# Designing a binder for S-adenosylmethionine decarboxylase proenzyme

The binder covers a sheet of strands, and the loops around it, on a bacterial S-adenosylmethionine decarboxylase proenzyme. It is a 64-residue minibinder with two helices. All structures and outcomes here are computed and have not been checked by experiment.

Target: MREQALGRHLIVEVFDADPSLLNDAQALEQLLLDAARAAHATVIQSVFHQFSPYGVSGVVVIAESHLAIHTWPEYGYAAIDIFTCGPKMDLDAAIEVIRAGLGGRIFQIEIRRGQGVQSFQCAVGA

Starting binder: GLTEEDLKAMEKFAEVALKVAENFVKANGDDDDDDDDEILEFALEAAGELAGRFFFYFLYKAKQ

The predicted pose of the binder on its target:
Amino acid sequence: MREQALGRHLIVEVFDADPSLLNDAQALEQLLLDAARAAHATVIQSVFHQFSPYGVSGVVVIAESHLAIHTWPEYGYAAIDIFTCGPKMDLDAAIEVIRAGLGGRIFQIEIRRGQGVQSFQCAVGA
Amino acid sequence: GLTEEDLKAMEKFAEVALKVAENFVKANGDDDDDDDDEILEFALEAAGELAGRFFFYFLYKAKQ
């Protein structure tokens, strides 16, 4: 039994979040690092960029793949992706850190990537 | 519009997307086994999704 989906892609949308926080690359970097650690991910690096006059894009690279965020402070909105093949990752814990840190309302969808690829097996964390 | 710093960040994020794939392959299949197609396919899909998100956001910022 080594066949599962290629990975899990959790799409998280945050509405009505604090605009000043959404325009703070350093705070968002710390928030996503905290979320990754709460999920038991192995963090490798992070890169964040502050756009002018508003907006942040960032990525936390983990052994299991990555977490990414893009923000629209002008609308109180953030789009977050958590992409992982790691069966040990606690995505609920990561979402809770994000929700607690950003506030607002969260909408999320989980997509199983590569569900048609029946022989795929993630080796990370085995 | 886009600044020079924004364009440089786009290049950096493209590099990071490739690093996501590279780190994943190293962690999971850096043995000279005949390609674990599953490992490589996942790595390329993850890198592609990340790159696609940055390109989409970049286009949005370019419109501003």

Each step edits the binder and compares it with the parent, the best design so far.

## Step 1: arginine in place of Lys61

Lys61, in helix 2, rests on target Phe51 and hydrogen-bonds to the backbone of target Tyr54. Is arginine an upgrade for binding?

Prediction: Yes, it's an upgrade, and it becomes the parent. Arginine keeps those contacts and adds, on the target, packing with Tyr54, a hydrogen bond to the Thr71 backbone and a salt bridge to Glu74. Its branched tip probably serves several partners at once.

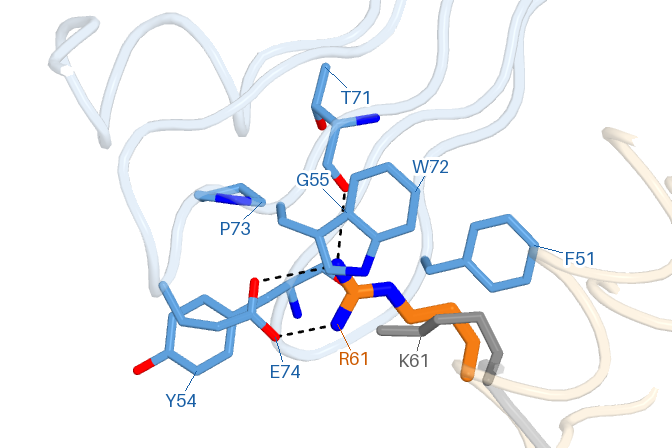
Arginine in place of Lys61 near target Tyr54, Thr71 and Glu74, with the old side chain gray, the new orange and the target blue. Throughout, dashed lines are the polar contacts of just the one model drawn; a bond that most other predictions lack is treated as absent in the text.

## Step 2: aspartate in place of Glu5, asparagine in place of Asp6, proline in place of Ala27, lysine in place of Arg61

Glu5 and Ala27 graze the target, Asp6 hydrogen-bonds to its His49, and Arg61 grips its Tyr54 loop. Would these edits make binding worse or better?

Prediction: Much worse. Asn6 keeps the hydrogen bond, but Lys61 loses target Thr71, and Pro27 makes no lasting contact and may distort helix 1. The blame cannot be apportioned.

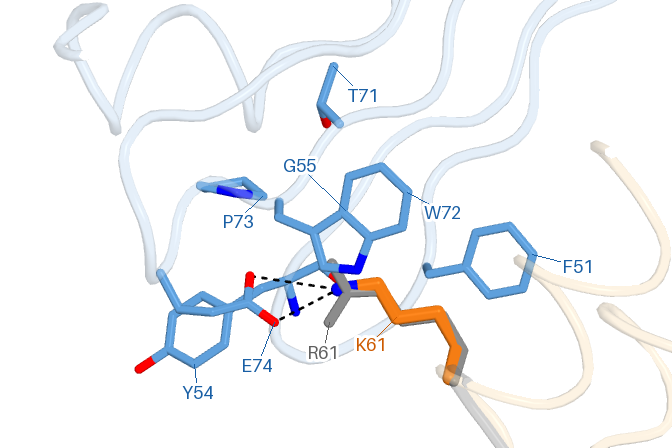
Lysine in place of Arg61 near target Tyr54, Thr71 and Glu74.

## Step 3: asparagine in place of Asp35

Asp35, in the loop between the helices, brushes target Ser119 and Phe120. Is binding preserved?

Prediction: Yes, essentially preserved, and the parent stays. Asn35 hydrogen-bonds to target Ser119, perhaps too peripherally to matter.

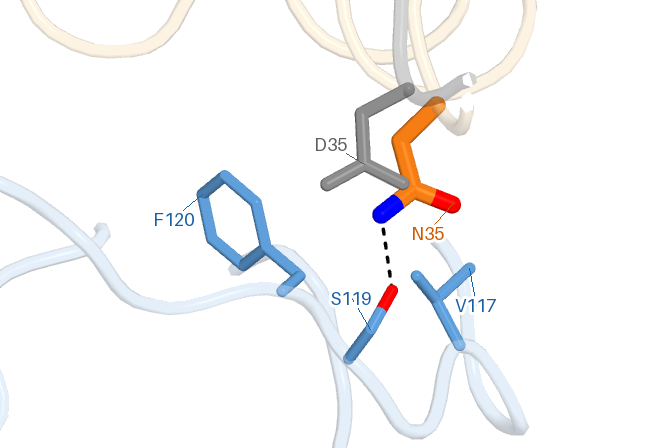
Asparagine in place of Asp35 near target Ser119 and Phe120.

## Step 4: leucine in place of Lys19, serine in place of Arg53

Lys19, in helix 1, has no regular partner, while Arg53, in helix 2, meets target His70 and salt-bridges to target Asp81. Is this pair an upgrade?

Prediction: No, it's a sideways move, and the parent stays. Leu19 makes only glancing contact. Ser53 trades the salt bridge for a hydrogen bond to target His70, suggesting the bridge is replaceable.

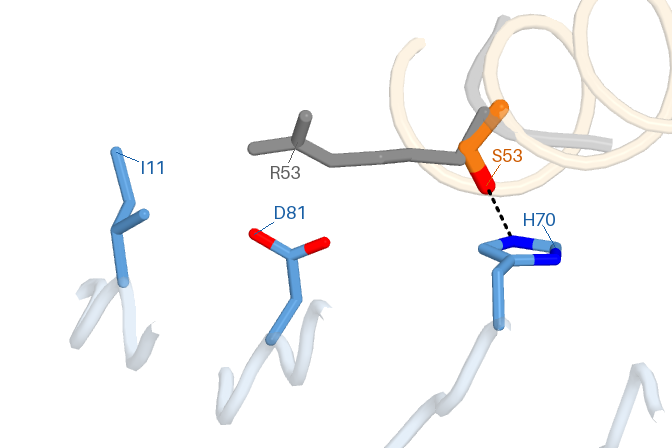
Serine in place of Arg53 near target His70 and Asp81.

## Step 5: valine in place of Ile39, isoleucine in place of Ala46

In helix 2, Ile39 rests on target Phe120 and Ala46 on target Phe83. Would these edits weaken or strengthen binding?

Prediction: They strengthen it, and both carry forward. Val39 eases off Phe120, Ile46 stays against Phe83, and binder Phe24 now reaches that ring too. A larger nonpolar side chain plausibly fills the space better, though this step cannot separate the edits.

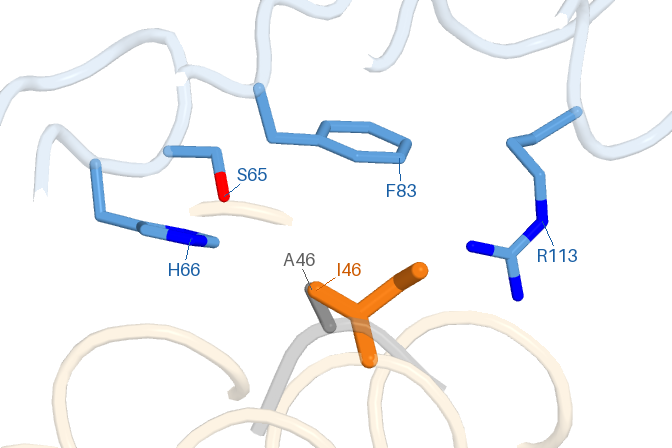
Isoleucine in place of Ala46 near target His66 and Phe83.

## Step 6: asparagine in place of Asp36, aspartate in place of Glu38, histidine in place of Arg53, isoleucine in place of Arg61

Asp36 is free and Glu38 skims target Val117. Arg53 and Arg61 pair with target Asp81 and Glu74, respectively. Does binding hold up?

Prediction: No, it's reduced. Both salt bridges vanish, and Ile61 retains only target Phe51. Its inability to donate side-chain hydrogen bonds is a likely, but not isolated, cause.

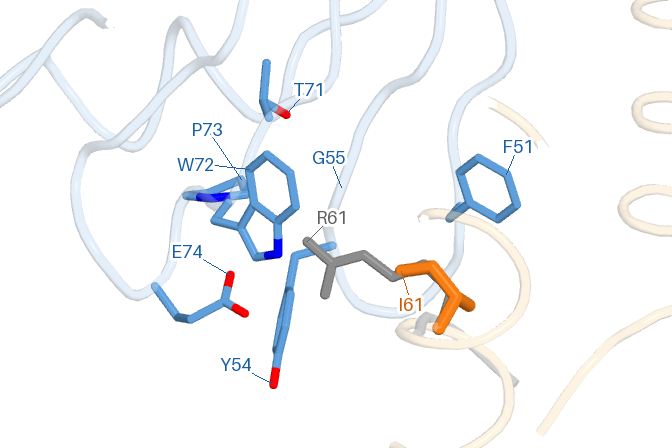
Isoleucine in place of Arg61 near target Phe51, Tyr54 and Glu74.

## Step 7: lysine in place of Glu38

Glu38, early in helix 2, only skims target Val117. Is reversing its charge an upgrade?

Prediction: No, binding is about level, so the parent stays. Lys38 finds no steady partner, suggesting that charge matters little here.

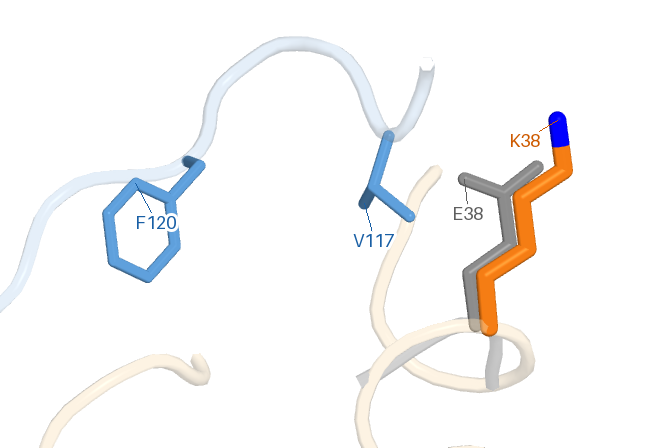
Lysine in place of Glu38 near target Val117 and Phe120.

## Step 8: arginine in place of Lys19

Lys19 now brushes target Gln45. Would arginine make binding worse or better?

Prediction: Neither worse nor better, and the parent stays. Arg19 hydrogen-bonds to Gln45, but at the interface's edge, water may serve equally well.

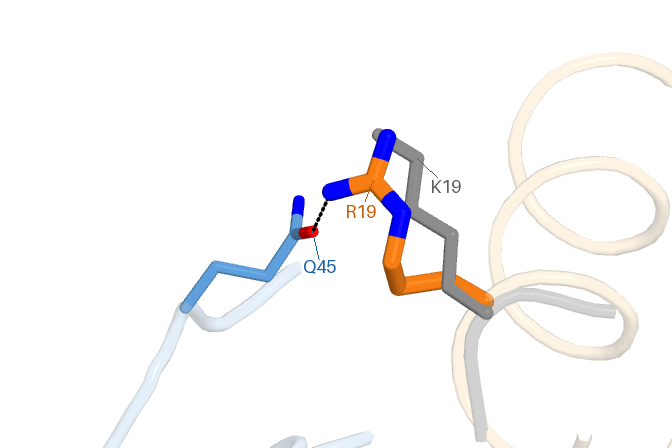
Arginine in place of Lys19 near target Gln45.

## Step 9: histidine in place of Phe42

Phe42, in helix 2, lies against target Leu6, Phe83, Arg113 and Gly114. Is binding preserved?

Prediction: No, it's reduced. His42 keeps only Arg113, and binder Phe24 also leaves Phe83. A polar ring probably suits this oily patch poorly.

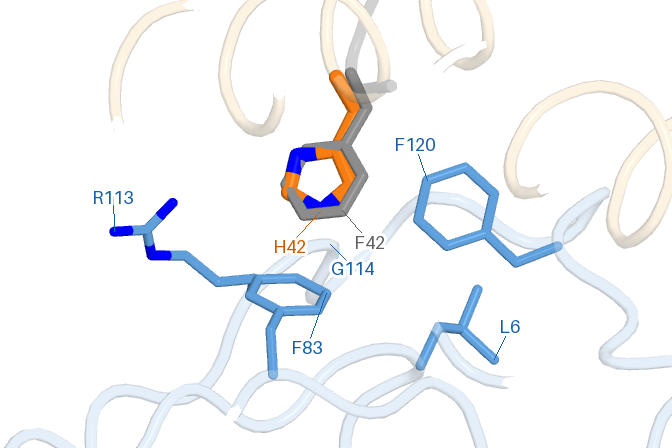
Histidine in place of Phe42 near target Leu6, Phe83 and Arg113.

## Step 10: glutamine in place of Asp6, phenylalanine in place of Leu50

Asp6, in helix 1, contacts target His49 and Phe51, and Leu50, in helix 2, rests on target His66. Is this pair an upgrade?

Prediction: No, it's a large downgrade. Gln6 loses the hydrogen bond to His49. Phe50 adds target Val59, but its bulk may shift the helices. Either edit could be responsible.

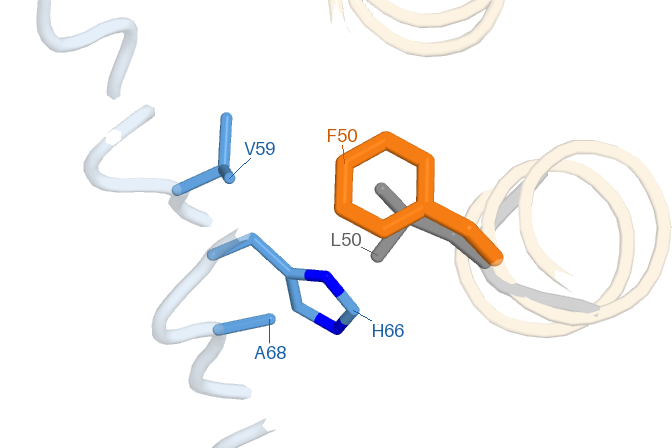
Phenylalanine in place of Leu50 near target Val59 and His66.

## Step 11: alanine in place of Ile46, lysine in place of Arg61

Ile46 meets target Phe83, and Arg61 engages target Phe51, Tyr54, Thr71 and Glu74. Would these edits hurt binding or help it?

Prediction: They hurt it greatly. Lys61 loses Thr71 and Glu74. Ala46 still touches Phe83, but binder Phe24 no longer does. Both sites probably suffer.

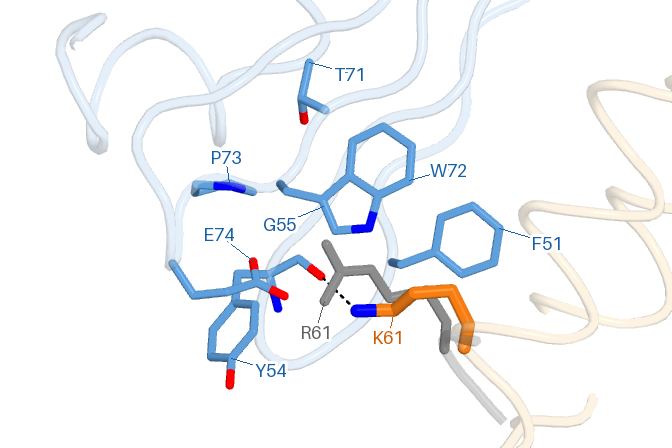
Lysine in place of Arg61 near target Thr71 and Glu74.

## Step 12: leucine in place of Phe13, phenylalanine in place of Lys19, threonine in place of Ala27, phenylalanine in place of Leu50

Phe13, in helix 1, spans target Val47, His49 and Ser57 through Val59. Lys19 brushes target Gln45, Ala27 shares a backbone hydrogen bond with target Ala123, and Leu50 meets target His66. Is binding preserved?

Prediction: No, it falls. Phe19 and Phe50 gain packing, but Thr27 loses the backbone bond and Leu13 keeps only Val47. Losing the broad ring at 13 may contribute.

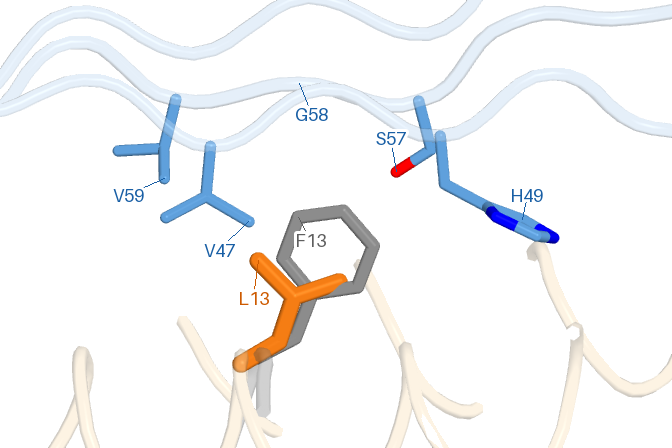
Leucine in place of Phe13 near target Val47, His49 and Val59.

## Step 13: threonine in place of Phe13, glutamine in place of Val20, phenylalanine in place of Ala27, aspartate in place of Asn28

Phe13 covers the target's strands, Val20 meets its Val61 and Ser65, Ala27 its Ala123, and Asn28 its Cys85. Is this set an upgrade?

Prediction: No, it's a steep downgrade. Gln20 hydrogen-bonds to target His66 and Phe27 leans on Ala123, but Thr13 disengages and Asp28 leaves Cys85. Lost packing is a plausible cause, with no single edit singled out.

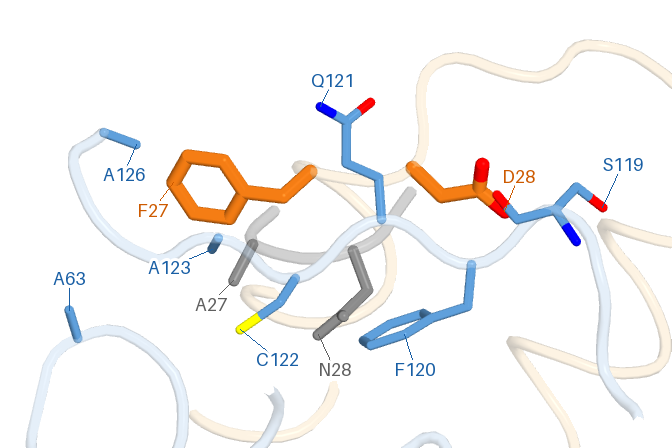
Phenylalanine in place of Ala27 and aspartate in place of Asn28 near target Gln121 and Ala123.

## Step 14: isoleucine in place of Asp36, lysine in place of Arg53

Asp36 has no partner, and Arg53 salt-bridges to target Asp81. Would binding be worse or better?

Prediction: Neither, so the parent stays. Ile36 remains free and Lys53 keeps the bridge, so either positive side chain seems to serve.

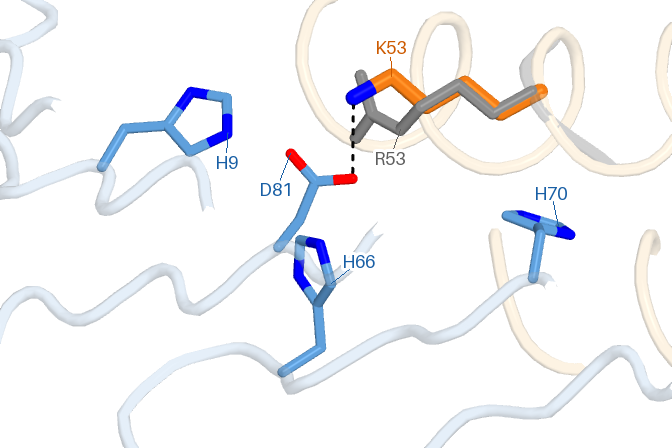
Lysine in place of Arg53 near target His70 and Asp81.

## Step 15: alanine in place of Val16, phenylalanine in place of Asn28, glycine in place of Asp36, leucine in place of Phe42

Val16 rests on target Val47 and Val59, Asn28 on target Cys85, and Phe42 on the patch around target Phe83, while Asp36 is free. Is binding preserved?

Prediction: Preserved and improved, and all four edits carry forward. Ala16 and Gly36 make only faint contact. Leu42, nonpolar unlike histidine, retains target Leu6 and Phe83. Phe28 spreads over target Leu6, Cys85, Phe120, Gln121 and Cys122, a likely source of the gain, though it is not tested alone.

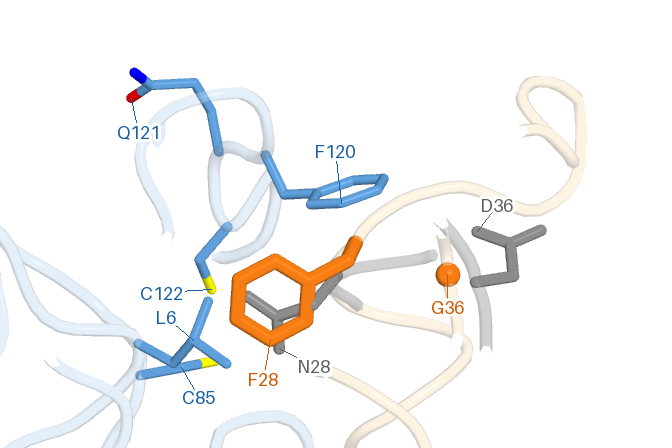
Phenylalanine in place of Asn28 and glycine in place of Asp36 near target Leu6, Cys85 and Phe120.

## Step 16: alanine in place of Ile46

Ile46 sits against target Phe83. Is alanine an upgrade?

Prediction: No, it's a large downgrade. Ala46 still touches Phe83, but binder Phe28 loses target Gln121 and Cys122. This lone edit suggests that isoleucine's bulk helps seat the surrounding interface.

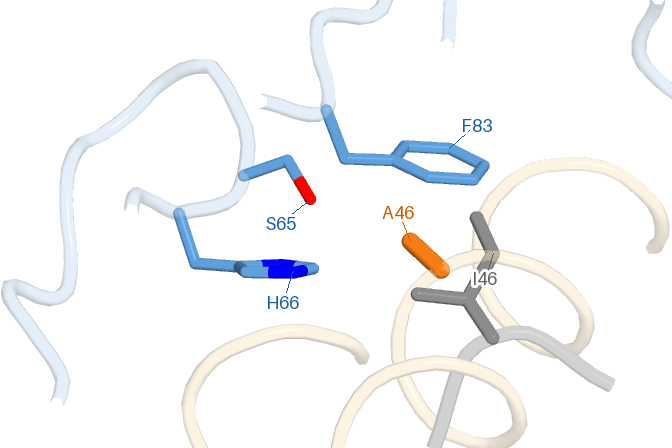
Alanine in place of Ile46 near target His66 and Phe83.

## What this target wants

The best design comes from step 15 and is predicted to bind far better than the start. It carries Ala16, Phe28, Gly36, Val39, Leu42, Ile46 and Arg61.

Final binder: GLTEEDLKAMEKFAEAALKVAENFVKAFGDDDDDDGDEVLELALEIAGELAGRFFFYFLYRAKQ

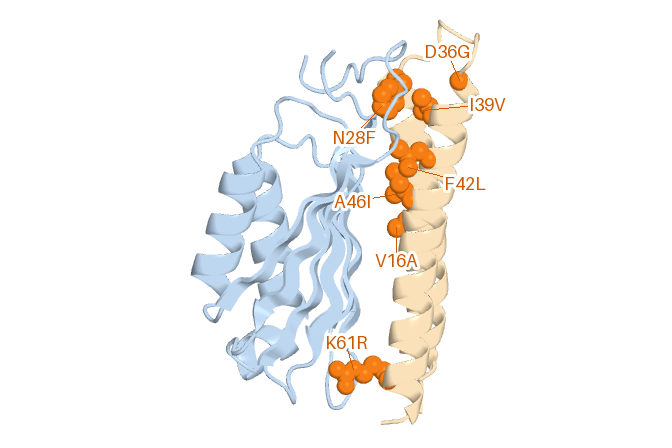
The final complex, with the target pale blue, the binder pale orange and side chains that differ from the start as orange spheres.

The predictions favor nonpolar cover around target Leu6, Phe83 and Cys85: isoleucine at binder position 46, leucine or phenylalanine at 42, and probably phenylalanine at 28. They also favor arginine at 61, reaching target Tyr54, Thr71 and Glu74. Binder Phe13 on the strands and Tyr57 near target Trp72 make broad contacts worth keeping, although Phe13 is changed only alongside other edits and Tyr57 is never changed.

Binder positions 19, 35, 36, 38 and 53 appear tolerant, and extra hydrogen bonds at 19 or 35 bring no predicted gain. The predictions argue against alanine at 46, histidine at 42 and lysine at 61. Smaller residues at 13, proline at 27, phenylalanine at 50 and replacements for Asp6 deserve caution, since they occur only in combinations predicted to bind less well.